Interviewer: How does a binder grip a mostly helical surface where nonpolar side chains lie among acidic ones? The target is the flagellar secretion chaperone FliS from Actinomycetes.

Target sequence: MTYPPPGAARARYLADSISTASPARLLVMLYDRLVQDIAQGEQAIREGNRLLAGERLMHAQDIISELLATLDLTAWDGAENVAALYRWMLSELVQANIKQDAGKAASTLELANELRDAWREAAMAVGSA

Starting binder: DESEMYAIEMLAYFIFVLRFMLRKGISADDIIKSFYEFKEIVENAKPLSEDLKKFLTSLIDAEIEEVKKESQ

This is the structural model for those sequences.
């Protein structure tokens, strides 16, 4: 039995590092969960399951609140526009839950998908730099 | 890296805005104007390292050239 090649131990350490998600990967995972929560909340509304809808949509609100709280509005001149997108989503999710409005959940889901896709692409591009 | 996270945030917003402008049929001239404005924002972003500023600027320049080619 031969010893593994010199890169095998490095590959195992790299795999362990990947499983301990970087800040950028954690952010993309948070966006993935946000999309999942809104989609499940929308479906719950359409099925008349108000309790499940509330649970999913309120968890989505918590995710957006965390994204907003970690945003540094003074870091660059466009950060306020990102904050405005988050505030709009928050307001729409609150109303979707209060009114059991599947349409508001669906339109918010569309925006969340667009933001997730943009963030994932940006994270991949910068991570490869 | 904190500088890396800000670069990701700025690039994500740029990608999001670019896709929005394309869906709305915004003119090539106005898209290019927005790209030049974003380049200035990148250059003035204090939390970005100089390497990341150069990287983001090169991506924006490539997109400007692509939009110019397609508009001709």
């Amino acid at each position: 039995m031969t010893y593994p090649p010199p890169g095998a131990a490095r590959a195992r350490y790299l795999a362990d590092s990947i499983s301990t998600a970087s800040p950028a990967r954690l952010l993309v995972m948070l966006y993935d969960r946000l999309v999942q929560d809104i989609a499940q909340g929308e479906q719950a509304i359409r099925e008349g399951n108000r309790l499940l809808a509330g649970e999913r949509l309120m968890h989505a609100q918590d995710i957006i609140s965390e994204l907003l709280a970690t945003l540094d509005l003074t870091a660059w001149d466009g950060a306020e526009n990102v904050a405005a997108l988050y505030r709009w989503m928050l307001s729409e999710l609150v109303q979707a839950n209060i009114k059991q409005d599947a349409g508001k959940a669906a339109s918010t889901l569309e925006l969340a998908n667009e933001l997730r896709d943009a963030w994932r692409e940006a994270a991949m591009a910068v991570g490869s730099a | 890296d904190e500088s890396e996270m800000y670069a990701i945030e700025m690039l994500a917003y740029f990608i999001f805005v670019l896709r929005f402008m394309l869906r709305k049929g915004i003119s090539a001239d106005d898209i290019i104007k927005s790209f030049y404005e974003f380049k200035e924002i990148v250059e003035n972003a204090k939390p970005l390292s100089e390497d990341l500023k150069k990287f983001l600027t090169s991506l924006i320049d490539a997109e400007i050239e692509e939009v110019k080619k397609e508009s001709q």

Designer: It has to bury the nonpolar parts while leaving the charges partners or water. Every structure and binding effect here is a computed prediction, not a measurement.

Interviewer: Each round mutates the reference, the best design so far. In the binder's first helix, A12 rests on the target's W119. What would you expect A12K to do to binding?

Designer: Probably weaken it greatly. No reliable bound arrangement emerges, so I infer that a long, charged lysine cannot fit where a methyl group sits.

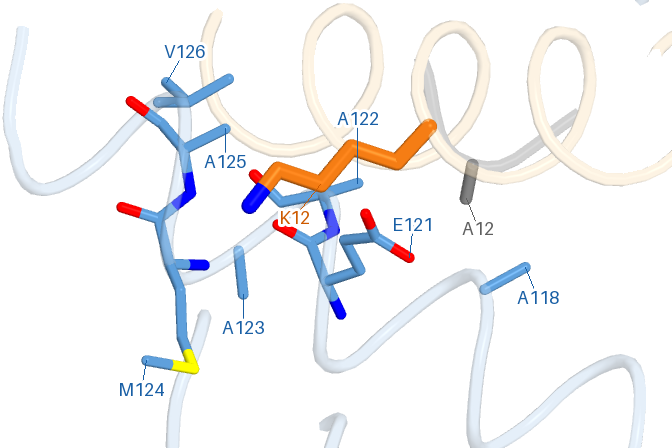
A12K overlaid on the earlier pose near target A118, E121 and A122, with the old side chain gray, the new orange and target residues blue. Each close-up shows one of several predicted models, with close polar atoms joined by dashes; the text counts only contacts that most of the models share.

Interviewer: Nearby, M10 touches the target's W76. Would an M10I variant beat the reference?

Designer: Most likely, yes, so it becomes the reference. Isoleucine keeps the same partner; perhaps its stiffer side chain loses less freedom on binding.

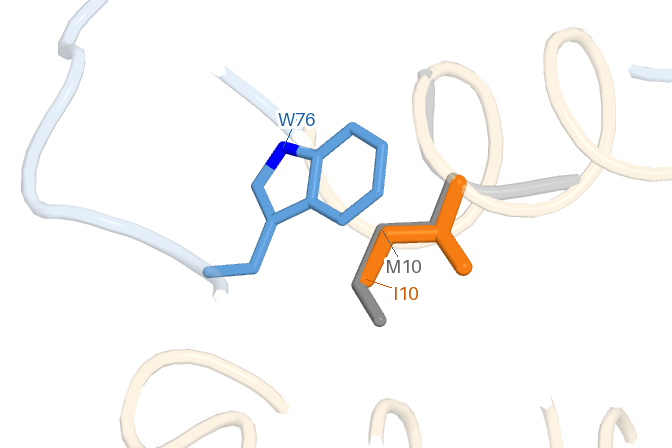
M10I beside target W76.

Interviewer: Binder Y13 contacts W76 and V82 and hydrogen-bonds to N81, while F16 meets L85, L111, E114 and L115. Is the target held less tightly after Y13R plus F16W?

Designer: Yes, far less, by prediction, with no trustworthy placement of the binder. Arginine may suit that largely nonpolar patch poorly, or tryptophan may be too big; the pairing hides which matters.

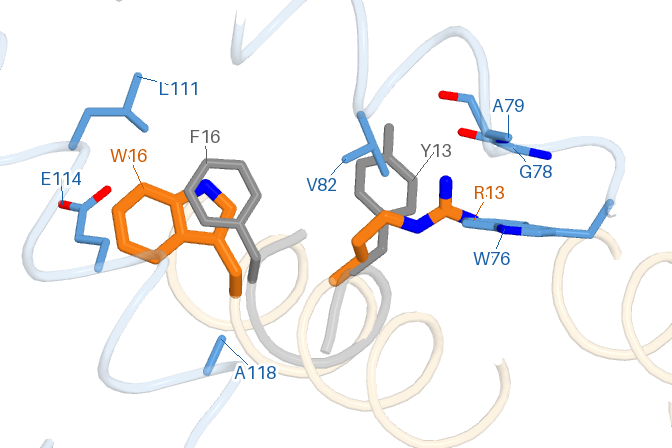
Y13R and F16W overlaid on the earlier pose near target W76, V82, L111 and E114.

Interviewer: Binder E9 lies against W76 and W119, hydrogen-bonding to W76. What should E9A do?

Designer: Probably weaken binding sharply. Alanine still touches both tryptophans but cannot form that bond, which likely anchors the helix. Binder I41 also loses W76, and a new hydrogen bond from binder Y6 to D72 doesn't compensate.

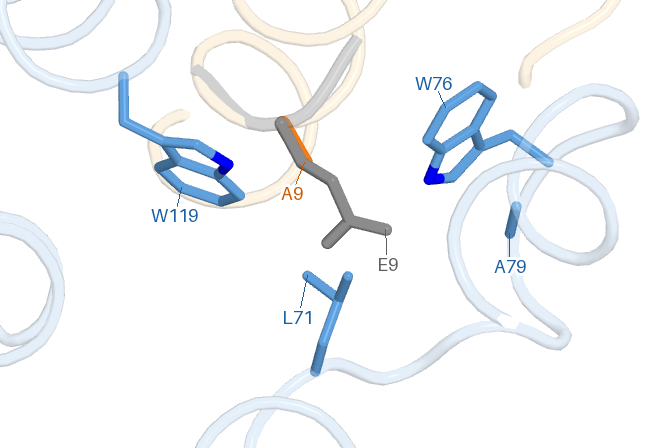
E9A with target L71, W76 and W119.

Interviewer: P47, in a binder loop, touches the target's A75. Would P47M come out ahead?

Designer: Probably not; it would fall short. Methionine still touches A75, so the contacts don't explain the drop.

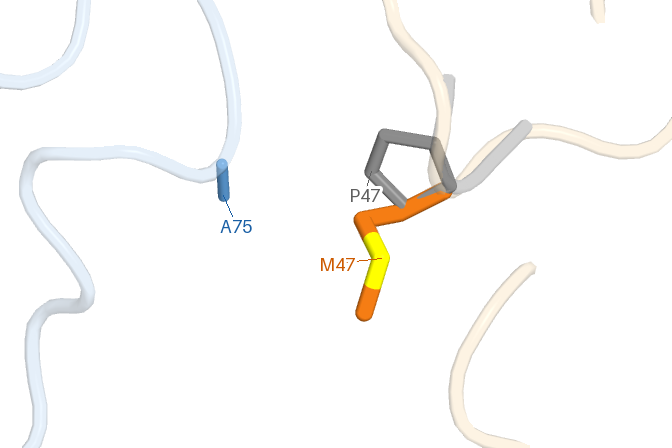
P47M beside target A75.

Interviewer: Back on the first helix, I8 nestles against W119, A122, A123 and V126. Does I8L loosen the grip?

Designer: Yes, considerably, in the model. Leucine keeps those partners and reaches the target's A24, but binder M5 loses A24. The Y6 bond to D72 appears again. With size unchanged, I suspect isoleucine's shape matters.

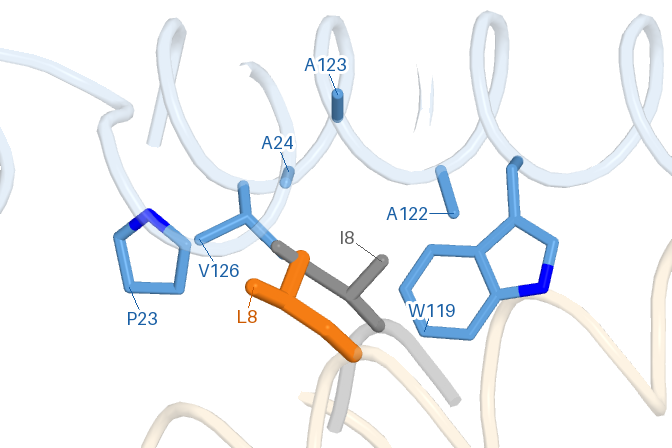
I8L among target A24, W119, A122, A123 and V126.

Interviewer: E2, in the first helix, has no lasting target contact, and L52, in the third, only grazes V126. What do you expect from E2R with L52H?

Designer: Probably stronger binding, and both carry forward. Neither gains a contact, and binder E4 slips away from V126. Extra positive charge might suit this acidic site, but neither mutation can be credited alone.

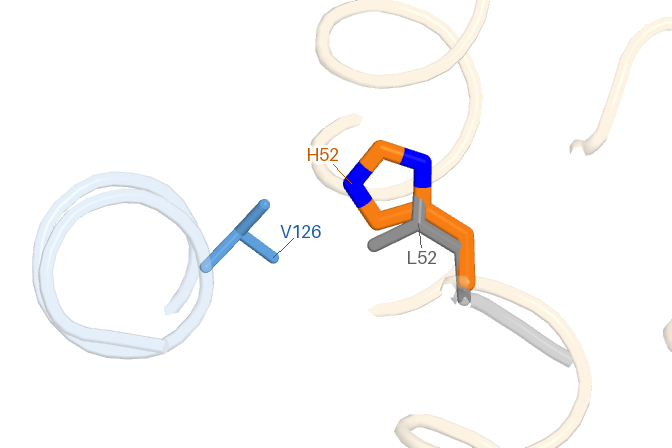
L52H near target V126.

Interviewer: Suppose I8, against W119, A122, A123 and V126, undergoes I8W. Would that outdo the reference?

Designer: Probably not; it would fall far short. Tryptophan adds the target's P23 and A24, while M5 again loses A24 and Y6 bonds to D72. Like leucine, it may intrude on M5's space.

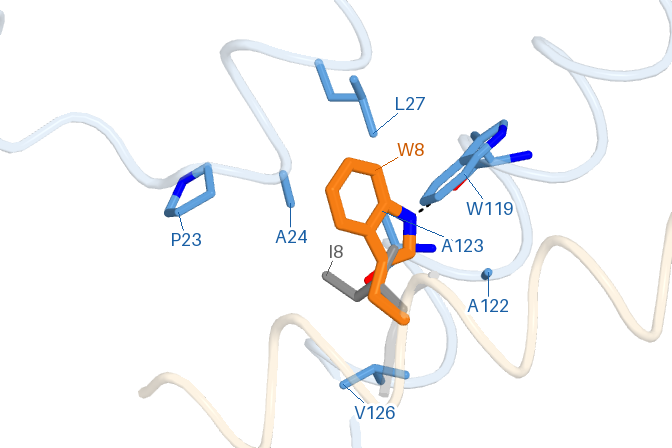
I8W among target P23, A24, W119, A122, A123 and V126.

Interviewer: Binder A12 now rests on A118 and W119. Is binding looser after A12L?

Designer: Yes, it is predicted to be much looser, with no dependable docking. Since nonpolar leucine fares as badly as lysine, size looks like the shared problem.

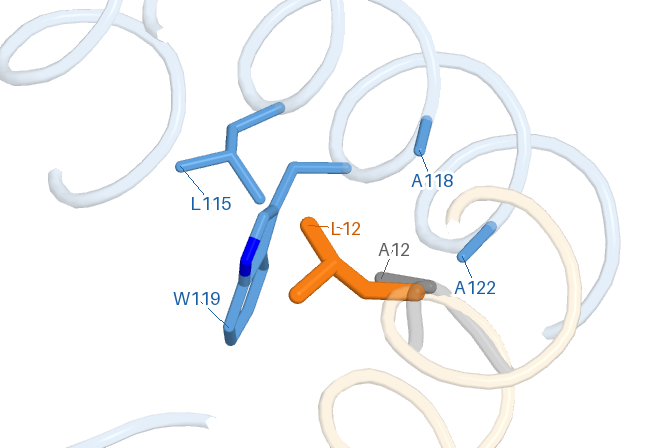
A12L overlaid on the earlier pose near target L115, A118, W119 and A122.

Interviewer: I41, in the binder's second helix, leans on W76. What would I41V do, if anything?

Designer: Probably nothing, so isoleucine stays. Valine keeps W76 and also touches D77, suggesting the extra carbon matters little.

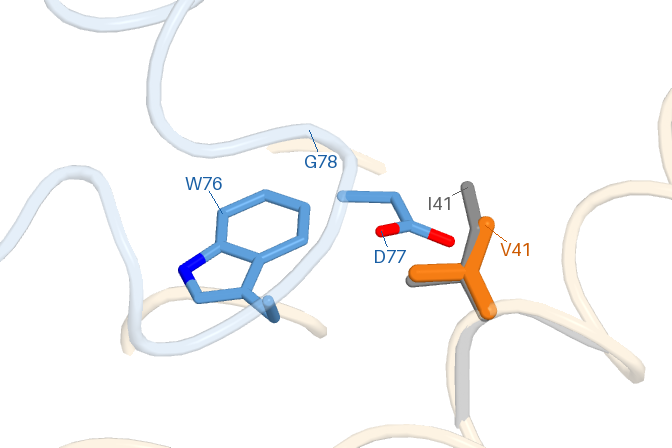
I41V with target W76 and D77.

Interviewer: Take the loop's P47, still against A75. Would a P47L variant win?

Designer: Probably not; they'd be even, and proline stays. Leucine keeps A75, and the Y6 bond to D72 appears. Proline seems replaceable, though why leucine is tolerated better than methionine is unclear.

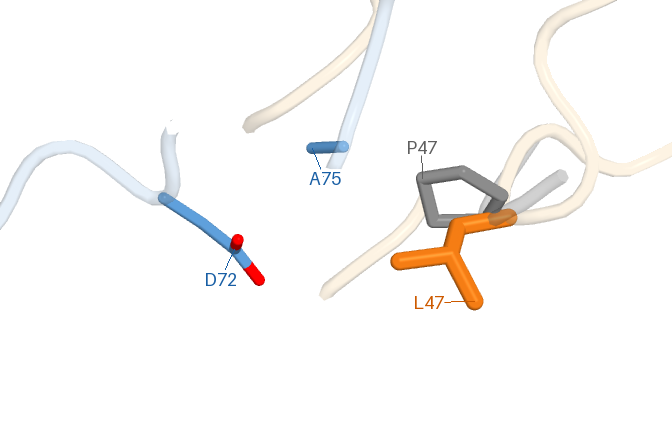
P47L near target D72 and A75.

Interviewer: F20, on the first helix, has no consistent target partner. Will the target be bound less tightly after F20R?

Designer: No, more tightly, the prediction says, making this the reference. Arginine forms a salt bridge with E114, as binder R23 does. Giving an idle position a complementary charge plausibly explains the gain.

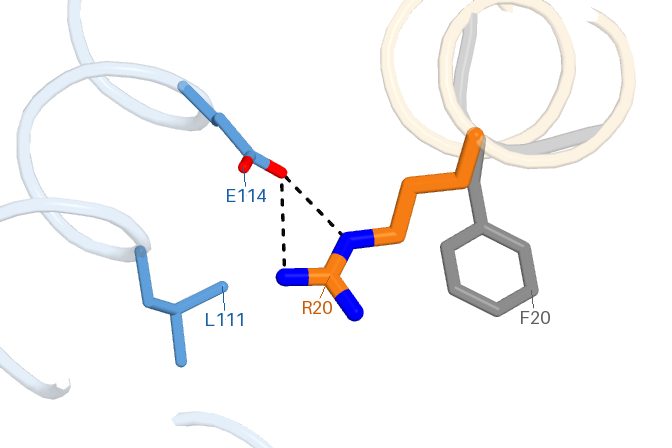
F20R near target L111 and E114.

Interviewer: A45, in the binder's loop, just brushes A75 and W76. How would A45I affect binding?

Designer: It would probably weaken it a lot. Isoleucine presses on W76, while binder I41 loses that contact. E9 gains L71 and Y6 bonds to D72, but the added bulk may disturb the packing around the tryptophan.

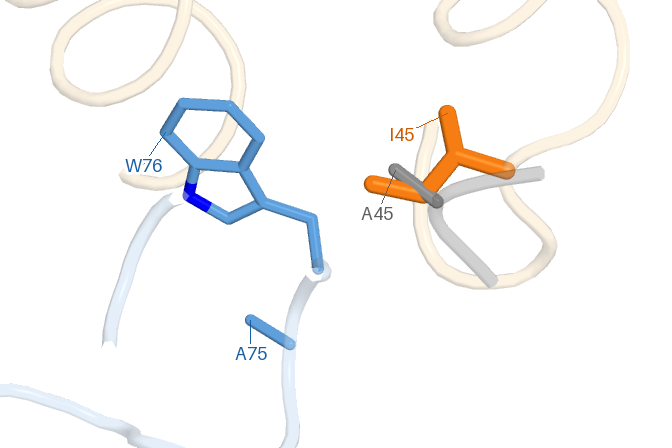
A45I beside target A75 and W76.

Interviewer: E4, early in the first helix, skims V126 and G127. Would E4M surpass the reference?

Designer: Probably not; I'd expect a tie, so glutamate stays. Methionine only skims V126, apparently too peripheral for its nonpolar surface to help.

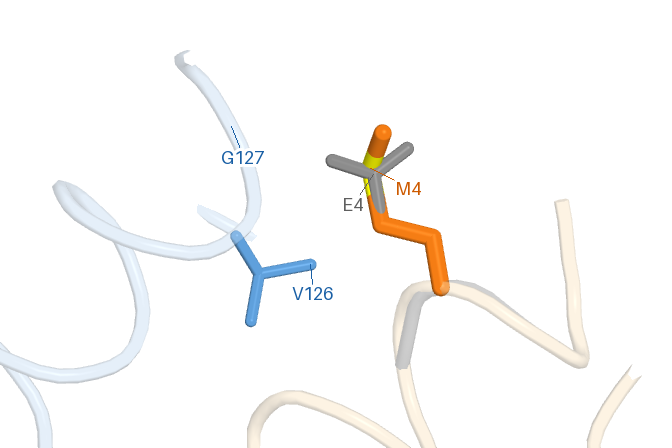
E4M near target V126 and G127.

Interviewer: On that helix, Y6 currently touches A75. Does Y6V slacken the hold?

Designer: No, the modelled hold tightens, and valine is kept. It contacts D72, A75 and W76. Binder R2 now forms a salt bridge with D72, while E9 touches L71 and hydrogen-bonds to D72's backbone. Removing the ring may let this target loop settle closer.

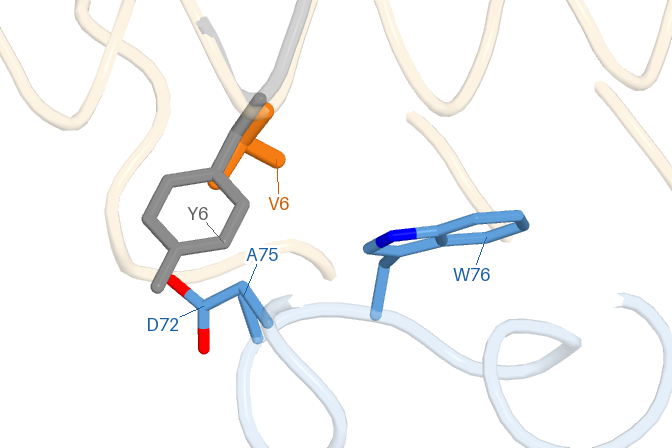
Y6V with target D72, A75 and W76.

Interviewer: Binder F16 sits against L85, L111, E114 and L115. What do you expect of F16Y?

Designer: Probably no change in binding, so phenylalanine stays. Tyrosine keeps the same partners, suggesting the ring does the work and the hydroxyl is merely tolerated.

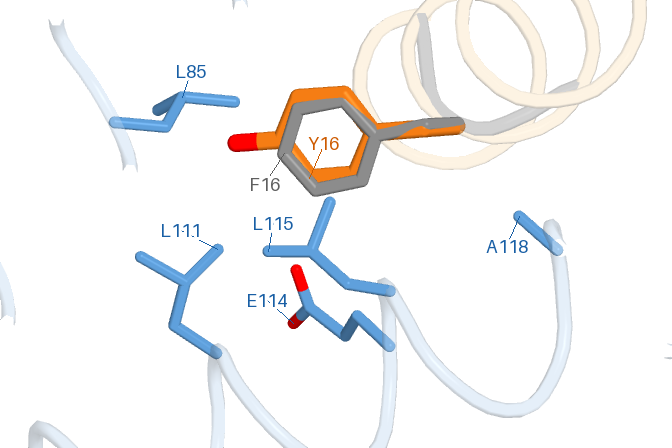
F16Y among target L85, L111, E114 and L115.

Interviewer: Which design comes out best overall?

Designer: The one carrying E2R, Y6V, M10I, F20R and L52H. It is predicted to bind far better than the start, with a confidently modelled interface.

Its sequence: DRSEMVAIEILAYFIFVLRRMLRKGISADDIIKSFYEFKEIVENAKPLSEDHKKFLTSLIDAEIEEVKKESQ

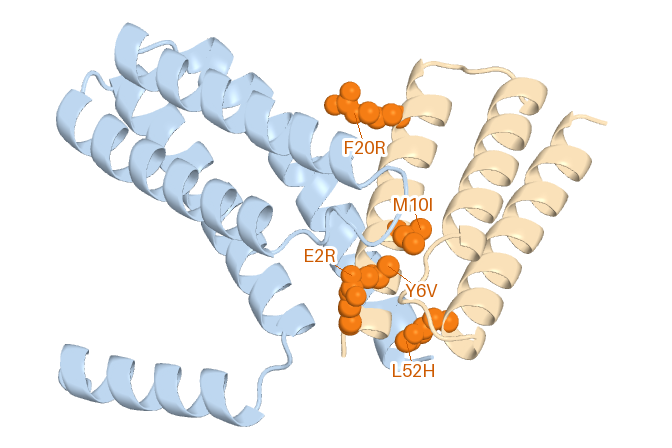
The final complex, with the target pale blue, the binder pale orange and side chains differing from the start as orange spheres.

Interviewer: So what does this target want from a binder?

Designer: The predictions favor a closely fitted first helix: isoleucine at 8, tiny alanine at 12 against the target's W119, and glutamate at 9 to hydrogen-bond with W76. Compact branched side chains suit 6 and 10, beside W76. Phenylalanine or tyrosine serves at 16, and Y13 is worth keeping, though never varied alone.

Around that core, they favor arginine near the target's acids, most clearly at 20 facing E114. In the final model, binder R23 shares E114, R19 pairs with E121, and R2 with D72.

They disfavor enlarging 12 or 45, leucine or tryptophan at 8, alanine at 9, methionine at 47, and Y13R combined with F16W. An added contact is no sure gain, especially when a neighbor loses one.